Variants of a 74-residue minibinder against a Mth938-like domain protein

The target was the Mth938-like domain-containing protein from an unclassified Kangiella, possibly one domain of it: MNSYDNSKIIINGVSYSEPIAINGEKIITNSAIPAIKDMSIKDLKSLGFSDYEVVLLGTGNTLEFPDWELVEEAQCLGTPLEIMNTGAACRTFAILAGEGRKVLAILQP
The binder was a helical minibinder, and its starting sequence was the first parent sequence: SREALRRFRRMLAYFERTADRTLTPEELEILVDWLIEQLVKKYPGVSEEERRFFKSLALEMVDRILAAMAAAAQ

Folding the sequences together gives this model.
């Protein structure tokens, strides 16, 4: 069960106070995830974002947008980012993963 | 300019496809503010009249998103 509470991301009862990425199978821990304002296309590619049908970007307690260029670049590469607060991202991930869709969620605490 | 309008309309189309199920009305205001802020940052020569025009396009998008959200709640 995935949830978000008080700037902590909770995956199967384990609390994370740092950015994480998850897919339907595991927590992806081998990539550094920068703050939203510092995120680049290189960071997304290191997470294999183009392999997924849907990529969610959870921006923390409040909605925040990355640089315009990043949003455009992801769209041009065919894998647009769905940007939302982290609570919404956790809920959306659960729905999409439950439908069997290949989803990546990049979550800021 | 023609390039600014094209990029802005593409960005609006992108958000209209993604935002209606995930953003609150309050967050849509944040999105509009961000869109205009980014436009002015990228194209600092944009006039006040042009800025208002771009904002009107973003607000039309928000109206469509809010209508879609209301319909889904039925």
């Amino acid at each position: 069960m995935n949830s978000y509470d008080n700037s902590k991301i909770i995956i199967n009862g384990v609390s994370y106070s740092e950015p994480i990425a998850i897919n339907g199978e595991k927590i992806i821990t081998n990539s550094a995830i920068p703050a939203i304002k510092d995120m680049s296309i290189k960071d997304l590619k290191s997470l294999g974002f183009s392999d997924y049908e849907v990529v969610l970007l959870g921006t923390g307690n409040t909605l925040e947008f990355p640089d315009w260029e990043l949003v455009e670049e992801a769209q041009c590469l065919g894998t647009p980012l769905e940007i939302m607060n982290t609570g919404a991202a956790c809920r959306t991930f659960a729905i999409l993963a439950g439908e069997g869709r290949k989803v990546l969620a990049i979550l800021q605490p | 300019s023609r390039e600014a309008l094209r990029r802005f309309r593409r960005m609006l189309a992108y958000f209209e496809r993604t935002a209606d199920r995930t953003l609150t009305p309050e967050e849509l205001e944040i999105l509009v503010d961000w869109l205009i802020e980014q436009l002015v940052k990228k194209y600092p020569g944009v006039s006040e009249e042009e800025r208002r025009f771009f904002k009107s396009l973003a607000l039309e998008m928000v109206d469509r998103i809010l209508a879609a959200m209301a319909a889904a709640a039925q």
Every structure and every binding outcome described here was computed, not measured at the bench.

1. The first variant placed leucine in place of Phe15, on the binder's first helix. Predicted binding was essentially unchanged, so the parent sequence kept Phe15. The phenylalanine had rested against the target's Phe65, and the leucine only grazed it. Both side chains are greasy, which may be why the smaller one cost so little.

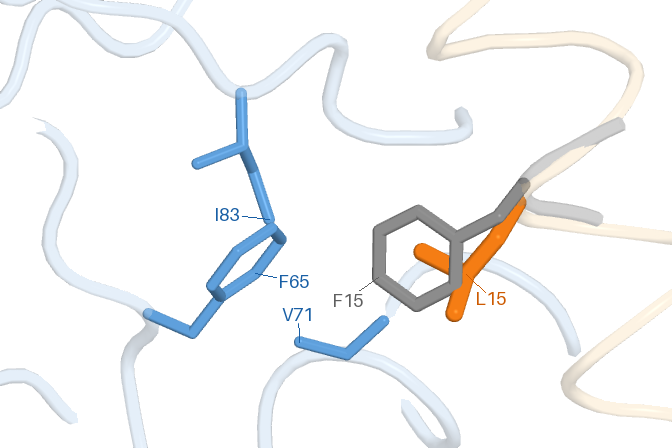
Close-up of leucine in place of Phe15, with the old side chain gray, the new one orange and the target's Phe65, Val71 and Ile83 blue. Throughout, dashed lines are the polar contacts of just the one model drawn; the text follows the consensus of the predictions, so the two can differ.

2. Next came isoleucine in place of Val46, in a binder loop after the second helix. The score barely moved, and Val46 stayed. Neither side chain had a lasting contact with the target, so a neutral result was unsurprising. The binder's Ile30 did pick up a contact with the target's Phe65, with no visible benefit.

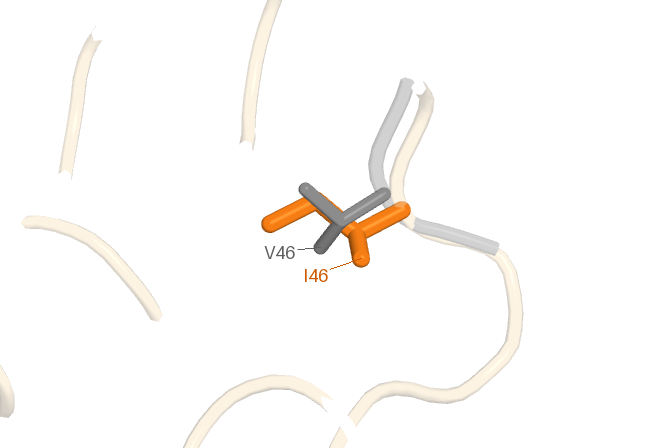
Close-up of isoleucine in place of Val46, where no target residue is close enough to be drawn.

3. The third variant put threonine in place of Trp34, on the second helix. It was a poorer predicted binder, and the tryptophan was retained. Trp34 had covered both Phe65 and Trp68 of the target; threonine reached only Phe65. The binder's Gln38 shifted from Trp68 toward Pro66 and Asp67, and its Arg21 gained a salt bridge with the target's Glu82, yet these gains did not make up the difference. The likely reason is the loss of a broad aromatic surface.

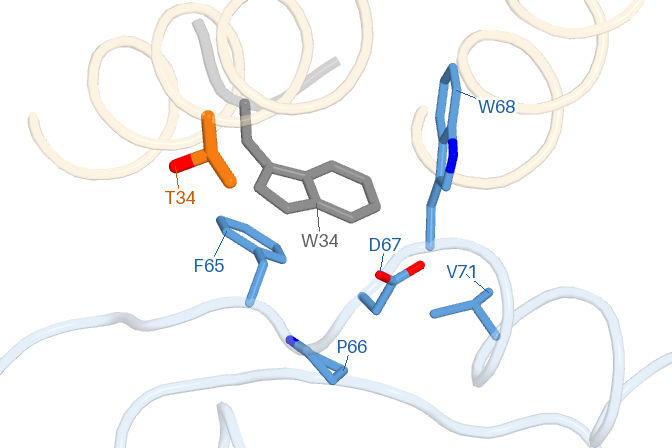
Close-up of threonine in place of Trp34, with the target's Phe65, Pro66, Asp67, Trp68 and Val71.

4. Serine in place of Arg17, on the first helix, was the next edit. It came out level with the parent sequence, which was left alone. The arginine had made only a glancing contact with the target's Gln75, and the serine made none that lasted. Probably there was little at this position to lose.

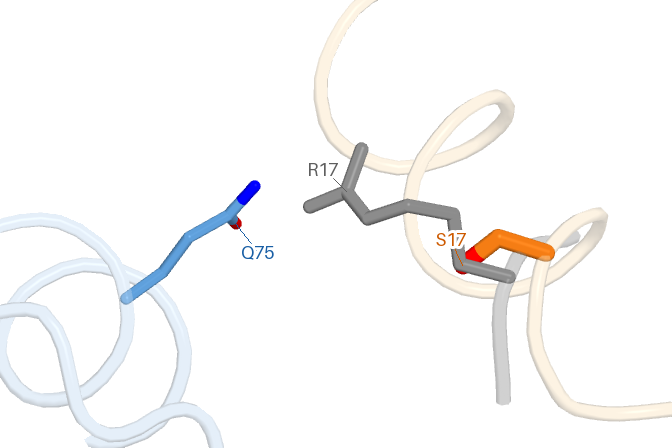
Close-up of serine in place of Arg17, with the target's Gln75.

5. In the fifth variant, glutamate stood in place of Leu31, on the second helix. It was far inferior by the score, and Leu31 remained. The leucine had been pressed against the target's Phe65. With glutamate, the model could not settle on a trustworthy arrangement of the two proteins, so no new contacts can be read. A negative charge facing an aromatic, greasy side chain is a plausible cause.

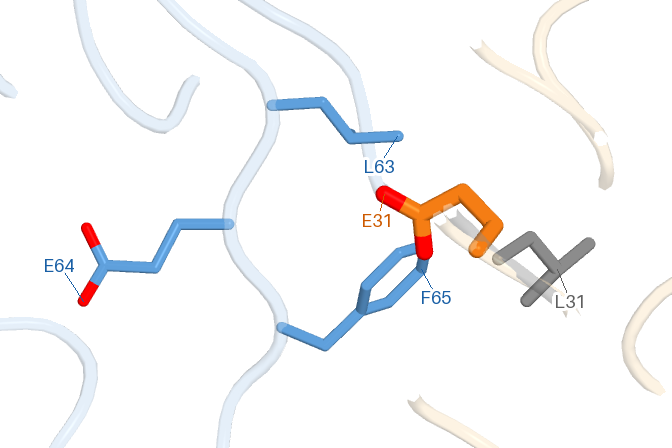
Close-up of glutamate in place of Leu31, laid onto the parent sequence's pose, with the target's Leu63, Glu64 and Phe65.

6. Tyrosine in place of Met11, on the first helix, followed. The modelled interface deteriorated sharply, and the methionine was kept. Met11 had touched the target's Trp68, Val71 and Glu72. Tyrosine hydrogen-bonded to Trp68 and Glu72 but lost Val71, while nearby Arg7 of the binder lost its salt bridge with the target's Glu69 and Phe8 came away from Trp68. Perhaps the bulkier ring disturbed its neighbors; the added hydrogen bonds clearly did not compensate.

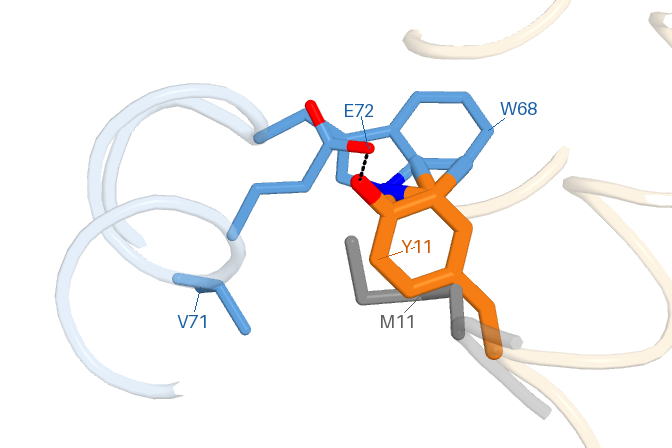
Close-up of tyrosine in place of Met11, with the target's Trp68, Val71 and Glu72.

7. Another tyrosine edit was made in place of Glu27, on the second helix. Predicted binding held steady, with no gain to carry forward. Glu27 had lain against the target's Leu63 and hydrogen-bonded to its Asn85. Tyrosine kept Leu63, added Phe65 and bonded to the backbone of Ile83 instead. Elsewhere, the binder's Arg21 paired with the target's Glu82 but also sat near its like-charged Arg101, and two other binder residues, Thr18 and Leu23, lost contacts. Gains and losses seem to have roughly cancelled.

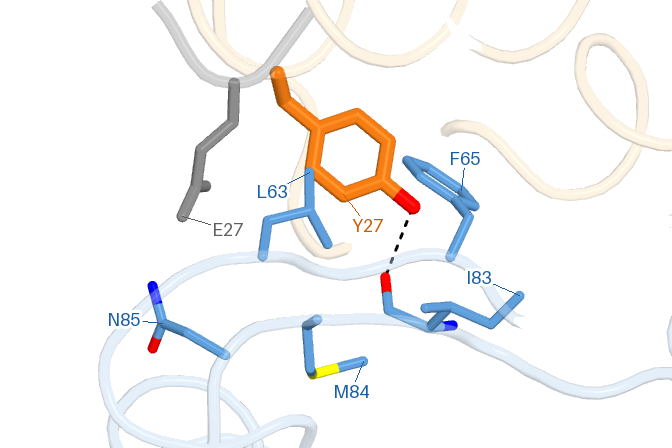
Close-up of tyrosine in place of Glu27, with the target's Leu63, Phe65, Ile83, Met84 and Asn85.

8. Lysine in place of Gln38, on the second helix, was tried next. By the score it matched the parent sequence, which went on with Gln38. The glutamine had lain against the target's Trp68 and hydrogen-bonded to that residue's backbone; lysine kept the first contact and lost the second. Since the binder's Arg7 and Leu35 also moved onto Trp68, the missing hydrogen bond may have been offset, or may have mattered little.

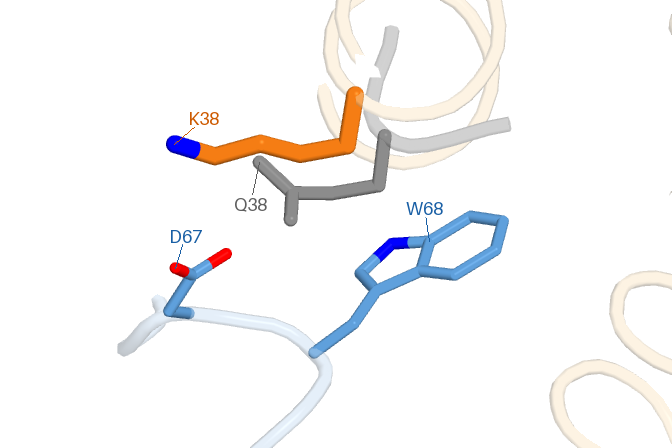
Close-up of lysine in place of Gln38, with the target's Asp67 and Trp68.

9. The ninth variant carried proline in place of Glu27, the helix position already tested with tyrosine. It came out far behind in the prediction, and Glu27 stayed. Proline still touched the target's Leu63 but lost the hydrogen bond to Asn85, and the binder's Leu23 and Ile30 both let go of Leu63. Tyrosine had also given up the Asn85 bond without harm, so that loss alone is a weak explanation. Proline's well-known tendency to disrupt helices is a likelier one.

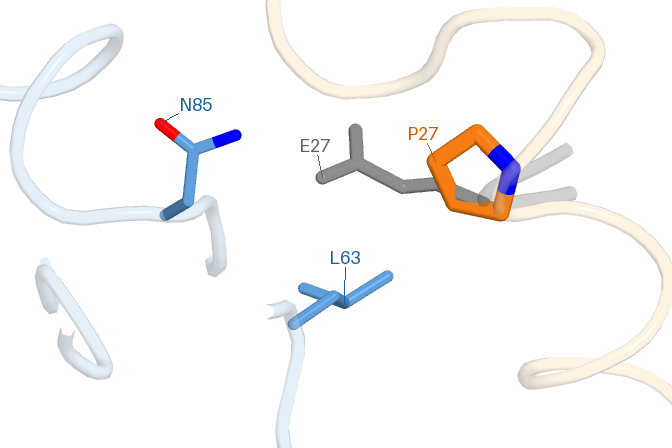
Close-up of proline in place of Glu27, with the target's Leu63 and Asn85.

10. Here tyrosine took the place of Leu35, on the second helix. The variant was a much poorer predicted binder, and Leu35 was retained. The leucine had only brushed the target's Trp68, yet with tyrosine the model gave no dependable placement of the complex. The contacts therefore do not explain the result, though tyrosine's extra bulk may have been hard to accommodate.

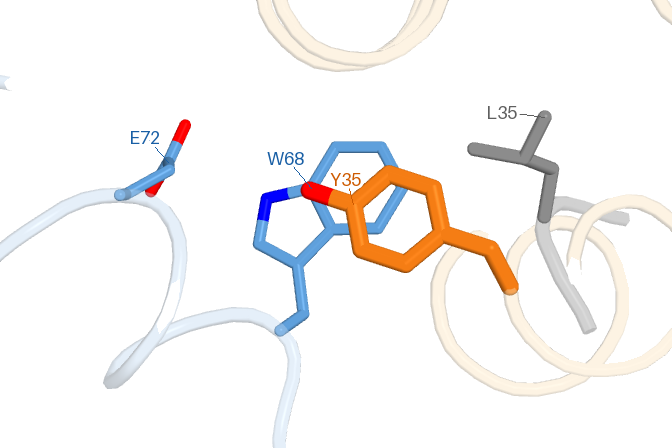
Close-up of tyrosine in place of Leu35, laid onto the parent sequence's pose, with the target's Trp68 and Glu72.

11. Aspartate in place of Ile30, also on the second helix, was the eleventh edit. Predicted binding was reduced, and the isoleucine remained. Ile30 had sat against the target's Leu63; aspartate lost that contact and only skimmed Phe65. A short, charged side chain is a poor partner for this greasy patch, which probably accounts for the drop.

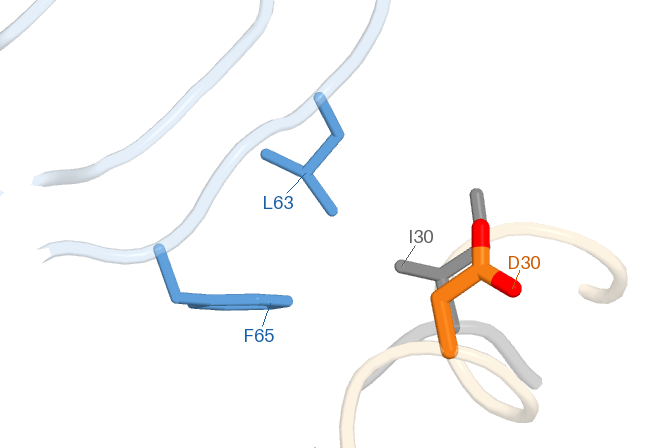
Close-up of aspartate in place of Ile30, with the target's Leu63 and Phe65.

12. The twelfth variant returned to the first helix, with histidine in place of Met11. Predicted binding was improved, and His11 was carried into the parent sequence. Histidine kept all three of methionine's contacts, with the target's Trp68, Val71 and Glu72, and added a hydrogen bond to Glu72. The binder's Arg7 also spread over Trp68 and Glu72, and its Lys42 formed a salt bridge with the target's Asp67, while Thr18 lost Glu82. A polar ring that fits beside both greasy and acidic neighbors is a reasonable explanation.

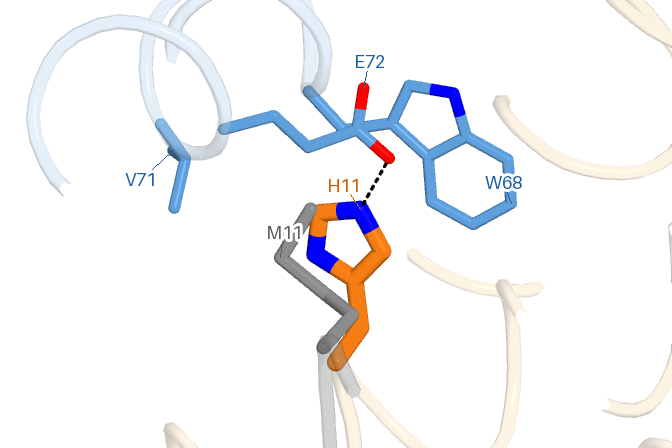
Close-up of histidine in place of Met11, with the target's Trp68, Val71 and Glu72.

13. With His11 in place, glutamine was put in place of Leu31. The result was far behind the parent sequence, so Leu31 stayed. Glutamine still touched the target's Phe65, and the binder's Trp34 even gained contacts with Phe65's backbone and Pro66. However, Arg7, Tyr14 and Thr22 of the binder each lost a contact. Glutamine is uncharged, so charge cannot be the whole problem here; polarity against Phe65 probably matters too.

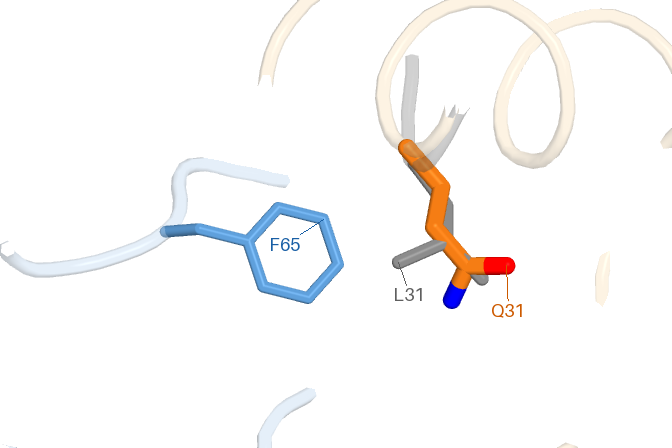
Close-up of glutamine in place of Leu31, with the target's Phe65.

14. Tyrosine in place of Trp34 came next. The two sequences were nearly tied in the prediction, and the parent sequence kept its tryptophan. Tyrosine preserved the contacts with the target's Phe65 and Trp68 and the hydrogen bond to the backbone of Pro66; the one loss was between the binder's Lys42 and the target's Glu69. Set beside the weaker threonine variant, this suggests that a large aromatic ring is what the position needs.

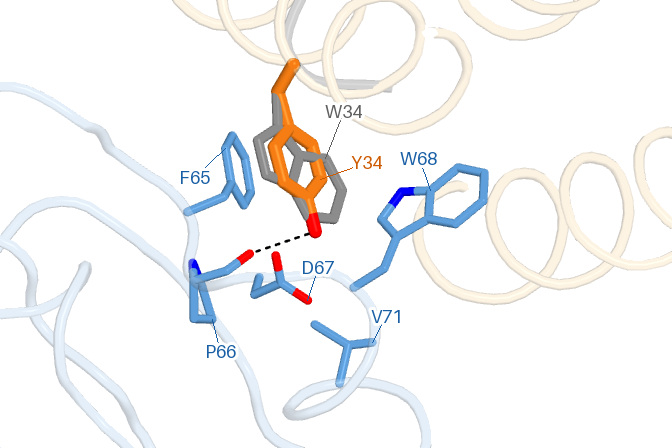
Close-up of tyrosine in place of Trp34, with the target's Phe65, Pro66, Asp67, Trp68 and Val71.

15. Aspartate in place of His11 was the fifteenth edit. The modelled interface became much worse, and His11 was kept. Aspartate held on to the target's Trp68 but lost Val71 and Glu72, and contacts made by the binder's Arg7, Phe8 and Lys42 went as well. Repulsion between the new negative charge and the target's Glu72 is the probable cause.

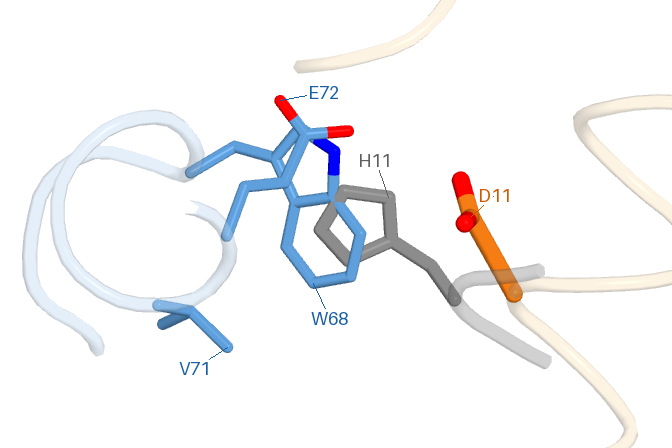
Close-up of aspartate in place of His11, with the target's Trp68, Val71 and Glu72.

16. Lysine then stood in place of Arg7, on the first helix. Though the positive charge was conserved, the variant was greatly inferior by the score, and the arginine remained. Arg7 had formed salt bridges with both Glu69 and Glu72 of the target; lysine kept only the one with Glu72. The binder's Lys42 also lost its salt bridge with Asp67. Arginine's larger charged group may be better suited to serving two acids at once.

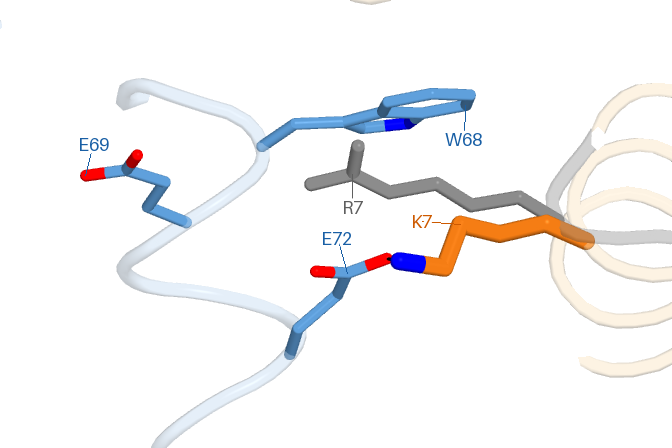
Close-up of lysine in place of Arg7, with the target's Trp68, Glu69 and Glu72.

17. The seventeenth variant had glycine in place of Gln38. It came out ahead in the prediction and became the new parent sequence. Glycine gave up the glutamine's contacts with the target's Asp67 and Trp68, including the backbone hydrogen bond, and merely grazed Trp68. The binder's Trp34 gained Val71 as Tyr14 lost it. The contacts do not fully explain the gain; removing a side chain may have left more room for its neighbors.

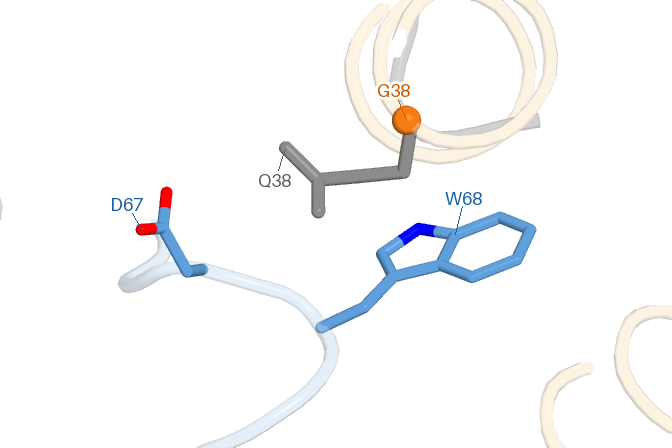
Close-up of glycine in place of Gln38, with the target's Asp67 and Trp68.

The best design overall was this last parent sequence, carrying His11 and Gly38 and predicted to bind far better than the starting one: SREALRRFRRHLAYFERTADRTLTPEELEILVDWLIEGLVKKYPGVSEEERRFFKSLALEMVDRILAAMAAAAQ

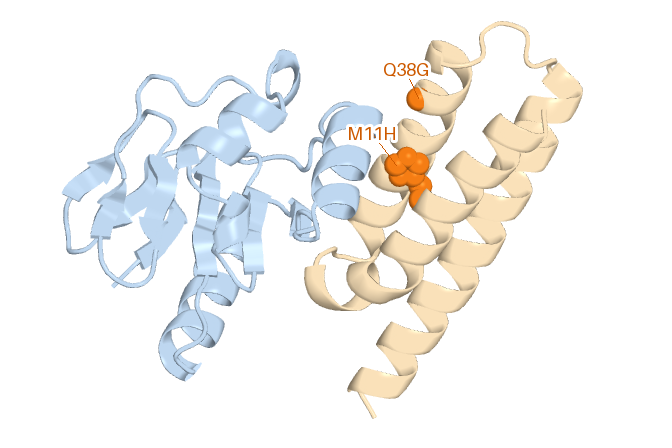
The whole final complex, with the target pale blue, the binder pale orange and the side chains that differ from the start as orange spheres.

What did this target want from a binder? The predictions favored a greasy core flanked by positive charge. Around the target's Leu63 and Phe65, Ile30 and Leu31 of the binder needed to stay greasy: aspartate at the first, and glutamate or glutamine at the second, all scored worse. Phe15 was more forgiving, since leucine did about as well.

Position 34 favored a large aromatic side chain against Phe65 and Trp68, with tryptophan and tyrosine nearly equal and threonine poorer. At position 11, histidine was preferred beside Trp68, Val71 and Glu72; methionine was weaker, and tyrosine and aspartate fared badly. Arg7, facing the acids Glu69 and Glu72, was not replaceable by lysine. In the final model, Arg21, Lys41 and Lys42 also paired with target acids, though none of them was tested by an edit.

Position 38 tolerated lysine and favored glycine, for reasons that remained uncertain. The predictions advised against proline at position 27, where glutamate and tyrosine were equivalent, and against tyrosine at position 35. Positions 17 and 46 had little influence in the single edits tried. Contact counting alone was a poor guide: glycine touched less and scored better, while tyrosine at position 11 gained hydrogen bonds and scored much worse.